Student: The target is bacteriohemerythrin: MAELIVWQESYSVGVPELDSQHKGLIDLINRLSREPANSDLMGWIFAELEAYTKDHFATEEALLKRAGYPDLKTHRREHAAFERWLSAVRQTYAVGVASPSMLSESVNAFLRDWLVRHILGSDMAYKEILSPAPAG

The starting binder is a nanobody: QVQLVESGGGLVQAGGSLRLSCAASGSTSSLHSMGWYRQAPGKQRDFLAVINRGGLTAYADSVKGRFTISRDNAKNTAYLQMNSLKVEDTAVYYCAAKLRYFGTTLYWGQGTQVTVSS

Backbone model:
């Protein structure tokens, strides 16, 4: 049984729209984890994930730009690297591989680890500028 | 329970165009994404395109630039505009729909035949 990401309040970046989008990414990744590797749904799920991810990253970067987030360039580089990786995975599935189950397991593990690390690290770093604590 | 009905298939000459429709009925309030597949004789079913409730689209490389998916959320209907059709596009075209994120069930239509003659 593939392990699911369960939303925790510690994942909140204090911005409801971004939290909602992070929950949507979690749902897509969880669904991909549960899908059989040979399923004809794999193309559909990867296409949804790629489109959702691009929309989410664009939304997040726009908010960070408007707020003057000083590490925006580094944050964009993390997003771009993930998008390149996902595009390469999609292409690998499209041409066919000898062991779809081994590829699927590696991809699912990477997606779960990447998303949680990105939220708890890079996204959490912007929490105070997008969602400042009340003044003392 | 969601039912999908495709329409718009038929015979068309190569280079021509055809527009498929897929109307969803039943418990459509949780309908999230709609898409199209096709299956040529003796081949596996191929993913073509998907569109989510918000209008975000994705396409298989084989049809980019020639096919366009769209949807009318008020009518719970998805459309596939197919241009510059080739004999290789001959297949049964299936509409598919997915409810909300949880659950992996795709609902399938019965399929509509598209035949492209040279």
């Amino acid at each position: 049984m593939a392990e699911l990401i369960v939303w925790q309040e510690s994942y909140s970046v204090g911005v409801p729209e971004l939290d909602s989008q992070h929950k949507g990414l979690i749902d897509l990744i969880n669904r991909l984890s549960r899908e059989p590797a040979n399923s004809d749904l794999m193309g559909w799920i990867f296409a949804e994930l790629e489109a959702y991810t691009k929309d989410h990253f664009a939304t997040e970067e726009a908010l960070l730009k408007r707020a003057g987030y000083p590490d925006l360039k580094t944050h964009r580089r993390e997003h771009a690297a993930f998008e390149r990786w996902l595009s390469a995975v999609r292409q690998t599935y499209a041409v066919g591989v000898a062991s779809p189950s081994m590829l699927s397991e590696s991809v699912n593990a990477f997606l779960r680890d990447w998303l949680v690390r990105h939220i708890l690290g890079s996204d959490m770093a912007y929490k105070e500028i997008l969602s400042p604590a009340p003044a003392g | 329970q969601v039912q999908l009905v495709e329409s718009g298939g038929g015979l068309v000459q190569a280079g021509g165009s055809l527009r498929l429709s897929c109307a969803a009925s039943g418990s459509t309030s949780s309908l999230h994404s709609m898409g199209w597949y096709r299956q040529a004789p003796g081949k596996q079913r191929d993913f073509l395109a998907v569109i989510n409730r918000g209008g975000l689209t994705a396409y298989a490389d084989s049809v980019k630039g020639r096919f366009t998916i769209s949807r009318d959320n008020a009518k719970n209907t998805a459309y596939l505009q197919m241009n510059s059709l080739k004999v290789e596009d001959t297949a049964v075209y299936y509409c598919a729909a997915k409810l909300r994120y949880f659950g992996t069930t795709l609902y399938w239509g019965q399929g509509t035949q598209v035949t492209v003659s040279s």

Where is the site?

Tutor: On target helices, spanning Q21 to R31 and S39 to D55, plus R90. The starting nanobody has no reliable pose. Every structure, gain, loss and tie here is a computational estimate, not a measurement. Numbering is sequential along each chain; swaps are in the binder, and the residues they touch are the target's.

Student: Tell me if S33→Y/V50→E/L106→A, one swap per CDR, compromises binding. None has known contacts yet.

Tutor: Yes, predicted binding is compromised. The pose remains uncertain, so contacts can't explain why.

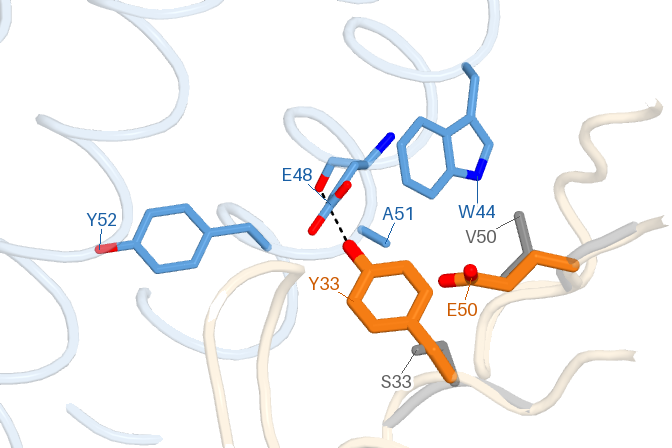
S33→Y/V50→E near target W44, E48 and Y52, old binder overlaid on the new pose, with old side chains gray, new ones orange and target residues blue. The close-ups each come from a single predicted structure, whose polar contacts are dashed; the description keeps to bonds found in a majority of the models.

Student: True or false: Y101→F, in CDR3 and also without known contacts, changes binding very little.

Tutor: False; predicted binding improves greatly, making this the baseline. A credible pose appears, with F101 against target L28. Shedding the hydroxyl probably suits that nonpolar patch.

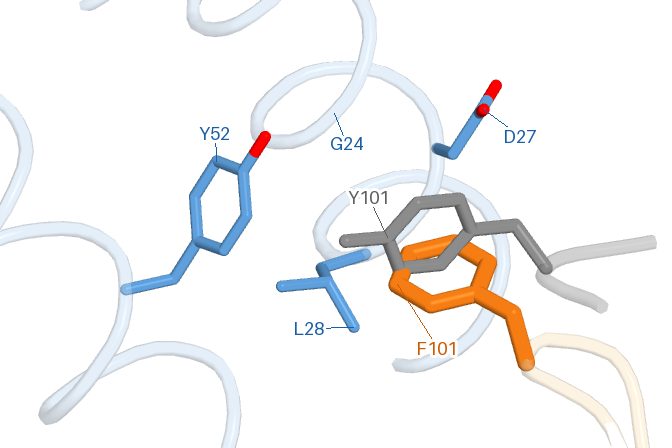
Y101→F near target G24, L28 and Y52.

Student: What happens with L56→I/K98→S/T104→G? In CDR2, L56 rests on A51 and D55. K98 touches W44 and pairs with E48, but lies near positive R31. T104 grazes R31 and L41.

Tutor: Binding likely goes up, and all three carry forward. I56 adds K54, S98 keeps W44, and G104 still only grazes. Binder F101 gains a backbone hydrogen bond to R31. Relieving repulsion may outweigh the lost salt bridge, though no swap is isolated.

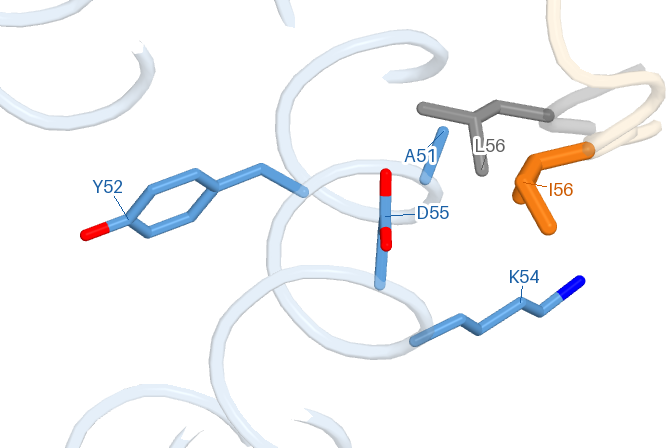
L56→I beside target A51, K54 and D55.

Student: Rank G103→V against the baseline. This CDR3 glycine brushes R31, L41, W44 and E48.

Tutor: The baseline is predicted to bind more strongly. V103 packs against L41 and makes a backbone hydrogen bond to R31, but binder F101 and F102 lose theirs to R31 and E48. The loop may need glycine's flexibility.

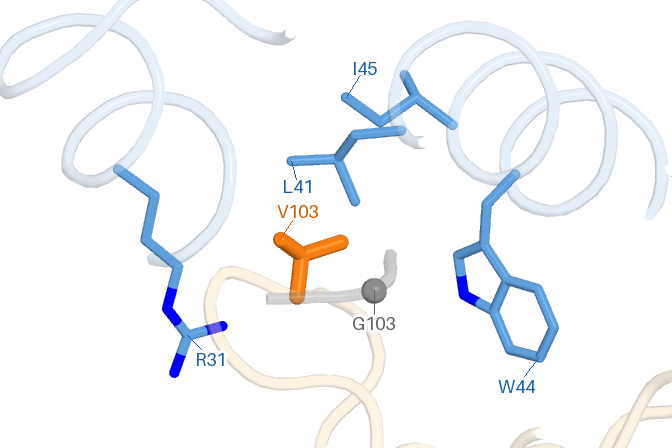
G103→V among target R31, L41 and W44.

Student: What is the net effect of T57→W/F101→W/G104→Q? T57 has a backbone hydrogen bond to K54, F101 contacts G24 and R31, and G104 skims R31 and L41.

Tutor: A large predicted loss. W57 keeps its bond and Q104 hydrogen-bonds to R31, while W101 moves to Q21 and Y52. The bigger ring may unseat CDR3, but blame can't be separated.

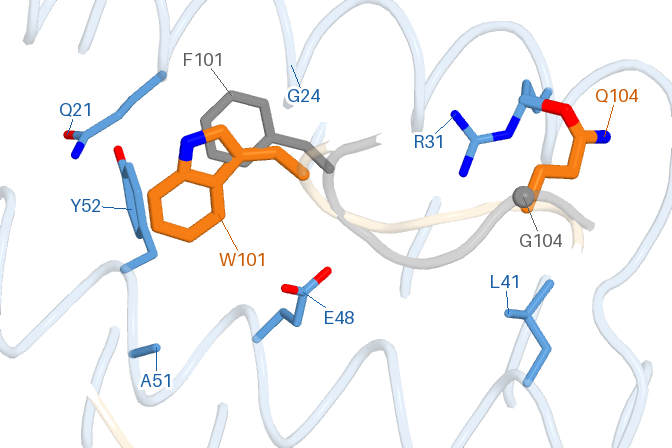
F101→W/G104→Q with target Q21, R31 and Y52.

Student: Suppose we introduce G35→R/I56→V/L106→M. G35, in CDR1, grazes W44; I56 covers A51, K54 and D55; L106 lies on L41 and W44.

Tutor: Binding would probably weaken sharply. The pose shifts, V56 lands on W44 and A47, and M106 has no stable partner. R35 sits near target R31, so repulsion may contribute.

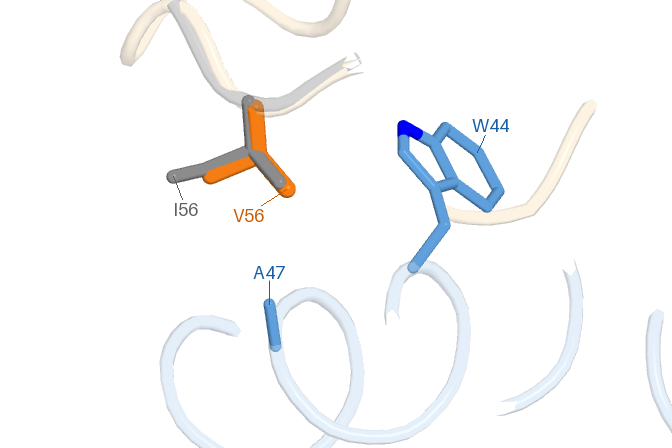
I56→V by target W44 and A47, old binder overlaid on the new pose.

Student: Tell me if V50→L/S98→R/G104→T compromises binding. V50 touches W44, A47 and E48, S98 touches W44, and G104 brushes R31 and L41.

Tutor: Yes, severely, in the prediction. L50 keeps those partners, R98 forms a salt bridge with E48, and T104 hydrogen-bonds to E35. Yet binder S33 loses W44, and F101 loses G24 and R31. Added bulk may displace these neighbors.

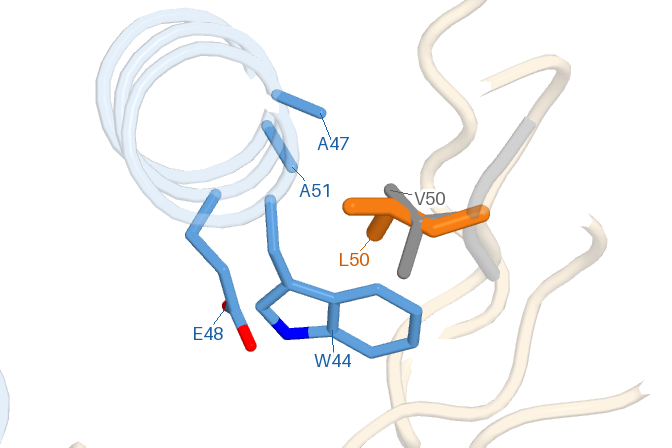
V50→L against target W44, A47 and E48.

Student: True or false: A97→V/F102→K/L106→I changes little. A97 grazes W44, and L106 contacts L41 and W44. F102 nestles among G24, L25, L28, E48, L49 and Y52, with backbone hydrogen bonds to R31 and E48.

Tutor: False; predicted binding deteriorates badly, and no reliable pose remains. Burying a charge among leucines is a plausible cause, though the other swaps may contribute.

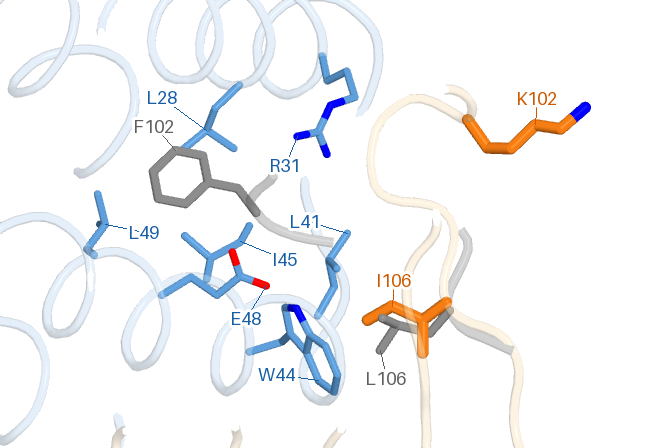
F102→K/L106→I laid onto the earlier pose, near target L28, L41 and W44.

Student: What happens with H32→F/G35→I/G104→N? The old residues lightly touch E48, W44, and R31 with L41, respectively.

Tutor: Binding likely drops steeply. F32 packs against E48, I35 against W44 and N104 against D27, but the pose shifts and binder framework Y37 loses D40. Filling the space at 35 may push the partners out of register.

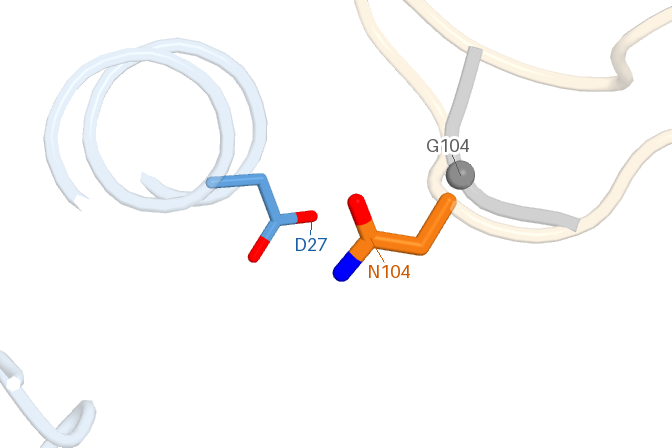
G104→N by target D27, old binder overlaid on the new pose.

Student: Rank I56→L/G103→S/G104→T against the baseline. I56 contacts A51, K54 and D55; both glycines skim R31 and L41, and G103 also W44 and E48.

Tutor: The baseline appears stronger. L56 gives up K54, S103 makes only glancing contact, and T104 leans on R31 and L41 while binder L106 loses L41. Two swaps undo earlier ones, and the third again suggests that 103 prefers glycine.

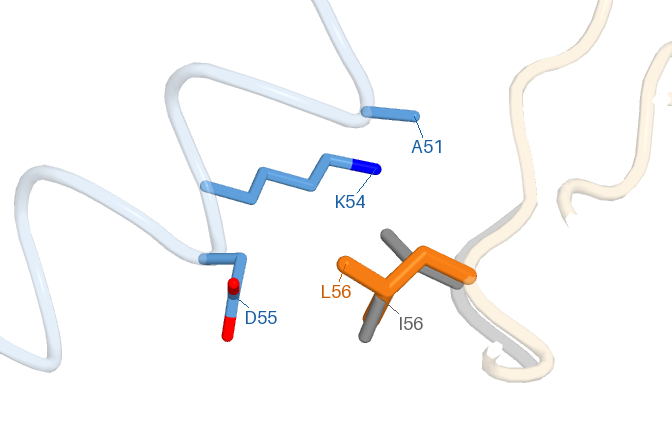
I56→L beside target A51, K54 and D55.

Student: What is the net effect of H32→K alone? The histidine just brushes E48.

Tutor: Essentially none is predicted, so the baseline stays. K32 finds no lasting partner despite the acid nearby, suggesting a peripheral position.

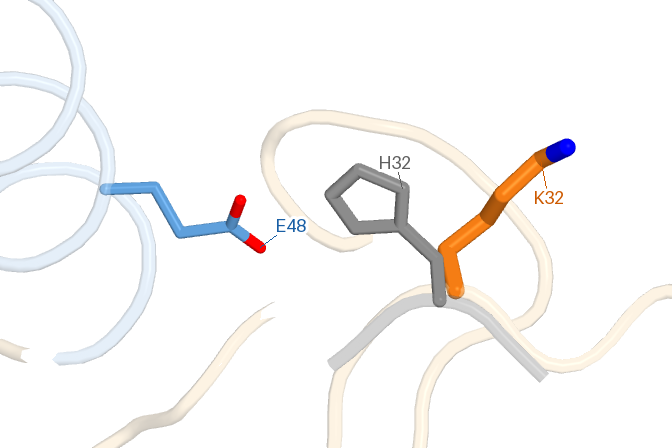
H32→K near target E48.

Student: Suppose we introduce S33→A/F102→N/L106→I. S33 touches W44 and hydrogen-bonds to E48, F102 fills the patch around L25 and L28, and L106 meets L41 and W44.

Tutor: Binding would probably weaken greatly, with no dependable pose left. Polar asparagine seems ill suited to that patch, but both variants with a polar 102 also carry L106→I, so the cause is unresolved.

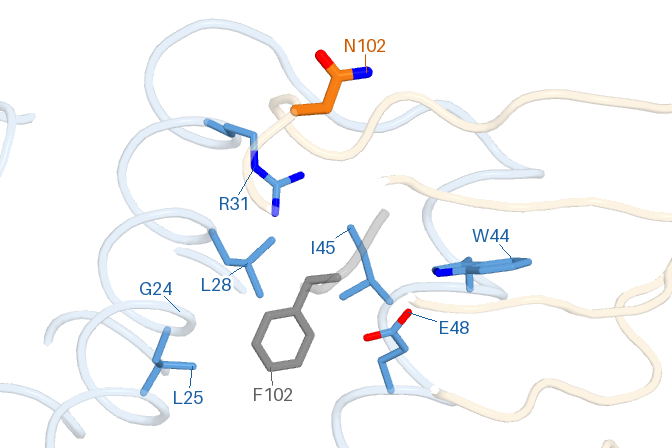
F102→N laid onto the earlier pose, among target G24, L25 and L28.

Student: Tell me if A96→I compromises binding. This alanine, at the base of CDR3, rests on W44.

Tutor: Yes, heavily, by prediction. I96 still touches W44, but binder V50 loses E48 and binder Y59 loses its backbone hydrogen bond to R90. The larger side chain probably wedges the surfaces apart.

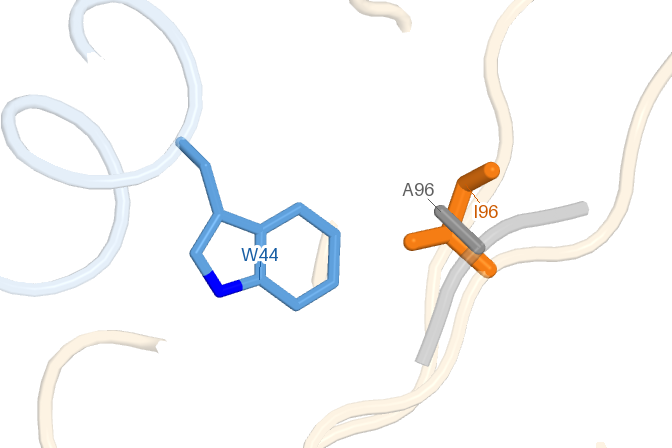
A96→I against target W44.

Student: True or false: I56→Q/R100→V/G104→W changes little. I56 covers A51, K54 and D55; R100 pairs with D27 but lies against positive R31; G104 grazes R31 and L41.

Tutor: True, as modelled, so the baseline stays. Q56 drops K54 and V100 has no steady contact, while W104 spreads over L28, R31, L32, L41 and E35 to A37. Gains may offset losses, and 104 apparently can accept bulk.

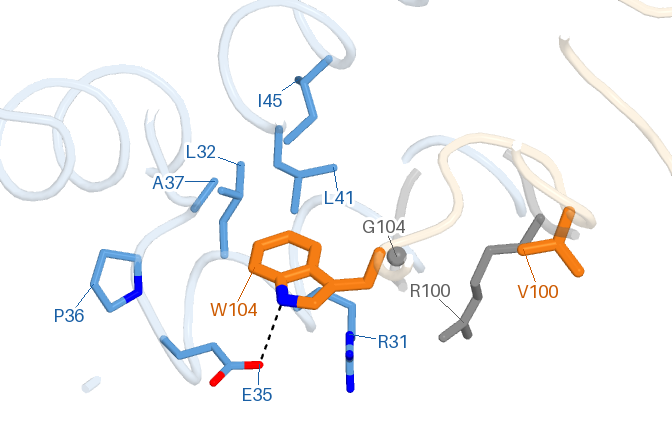
G104→W/R100→V near target R31, L32, E35 and L41.

Student: What happens with S33→R alone? The serine sits against W44 and hydrogen-bonds to E48.

Tutor: Binding likely falls a long way, and the pose becomes uncertain. Arginine could in principle pair with E48, but probably lacks room beside W44.

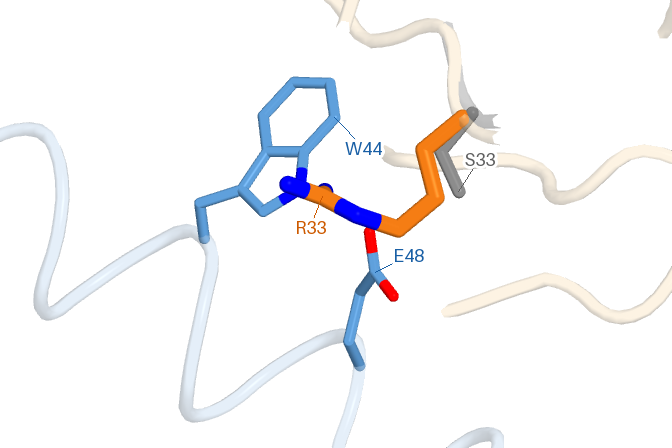
S33→R laid onto the earlier pose, by target W44 and E48.

Student: Rank G35→N against the baseline. The glycine only skims W44.

Tutor: The baseline is predicted to be stronger. N35 hydrogen-bonds to R31, but in a different pose. Every replacement at 35 comes with a moved binder, suggesting that glycine leaves room for target W44.

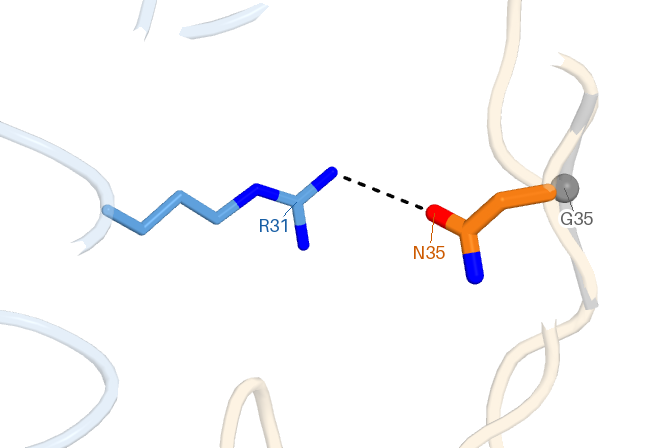
G35→N by target R31, old binder overlaid on the new pose.

Student: What is the net effect of V50→Y/G54→A/F102→L? V50 touches W44, A47 and E48, G54 has no steady partner, and F102 occupies the patch around L25 and L28.

Tutor: A predicted gain, making this the baseline. Y50 keeps valine's partners and A54 stays free. L102 retains G24, L25, L28 and E48, but gives up L49, Y52 and R31. Binder Y37 gains a hydrogen bond to W44's backbone, while S33 loses its bond to E48. The fit may be snugger, but no single swap earns the credit.

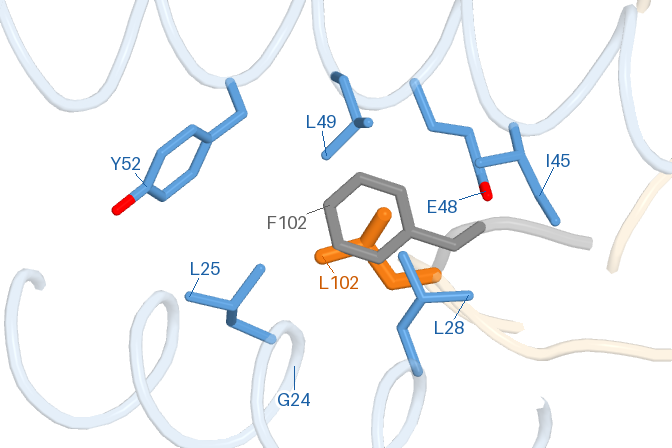
F102→L among target G24, L25, L28 and E48.

Student: Suppose we introduce A96→S/S98→D/L102→F. A96 and S98 both touch W44, and L102 contacts G24, L25, L28 and E48.

Tutor: Binding would probably weaken drastically, and the pose is no longer trustworthy. Phenylalanine was accommodated earlier, so suspicion falls on added polarity beside W44, especially aspartate near acidic E48.

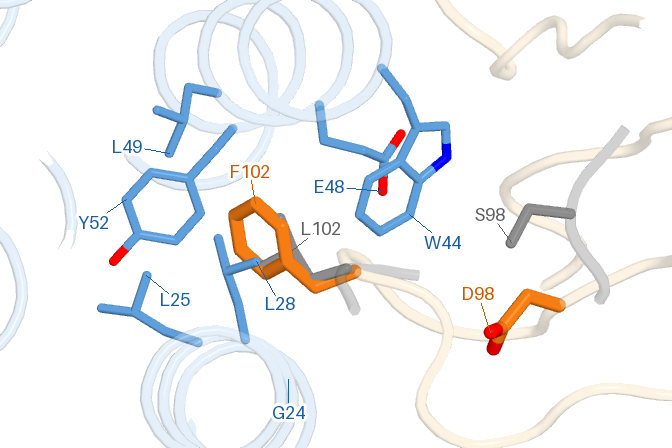
L102→F/S98→D near target L28, W44 and E48.

Student: Which design comes out best overall?

Tutor: The one carrying V50→Y/G54→A/L56→I/K98→S/Y101→F/F102→L/T104→G. It is predicted to bind far better than the start, with a confidently modelled interface: QVQLVESGGGLVQAGGSLRLSCAASGSTSSLHSMGWYRQAPGKQRDFLAYINRAGITAYADSVKGRFTISRDNAKNTAYLQMNSLKVEDTAVYYCAASLRFLGGTLYWGQGTQVTVSS

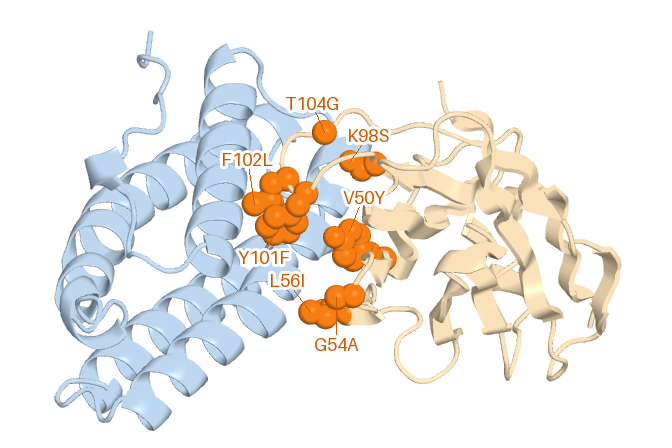
The final complex, target pale blue and binder pale orange, with side chains changed from the start as orange spheres.

Student: So what does this target want from a binder?

Tutor: The predictions favor a close fit around target W44, supplied by binder Y37, Y50, L106 and the small A96 and S98. They favor phenylalanine at 101, the one gain traced to a single swap, and nonpolar leucine or phenylalanine at 102, facing target L25 and L28. Binder I56 covers target A51, K54 and D55. Around this core, binder R45, D61 and R100 form salt bridges with target D40, R90 and D27, respectively.

Positions 32 and 104 look more forgiving. The predictions argue against bulk at 33 and 96, replacing glycine at 35 or 103, and, less certainly, charge at 98 or polarity at 102. They also warn against a new contact that comes at the cost of its neighbors' fit.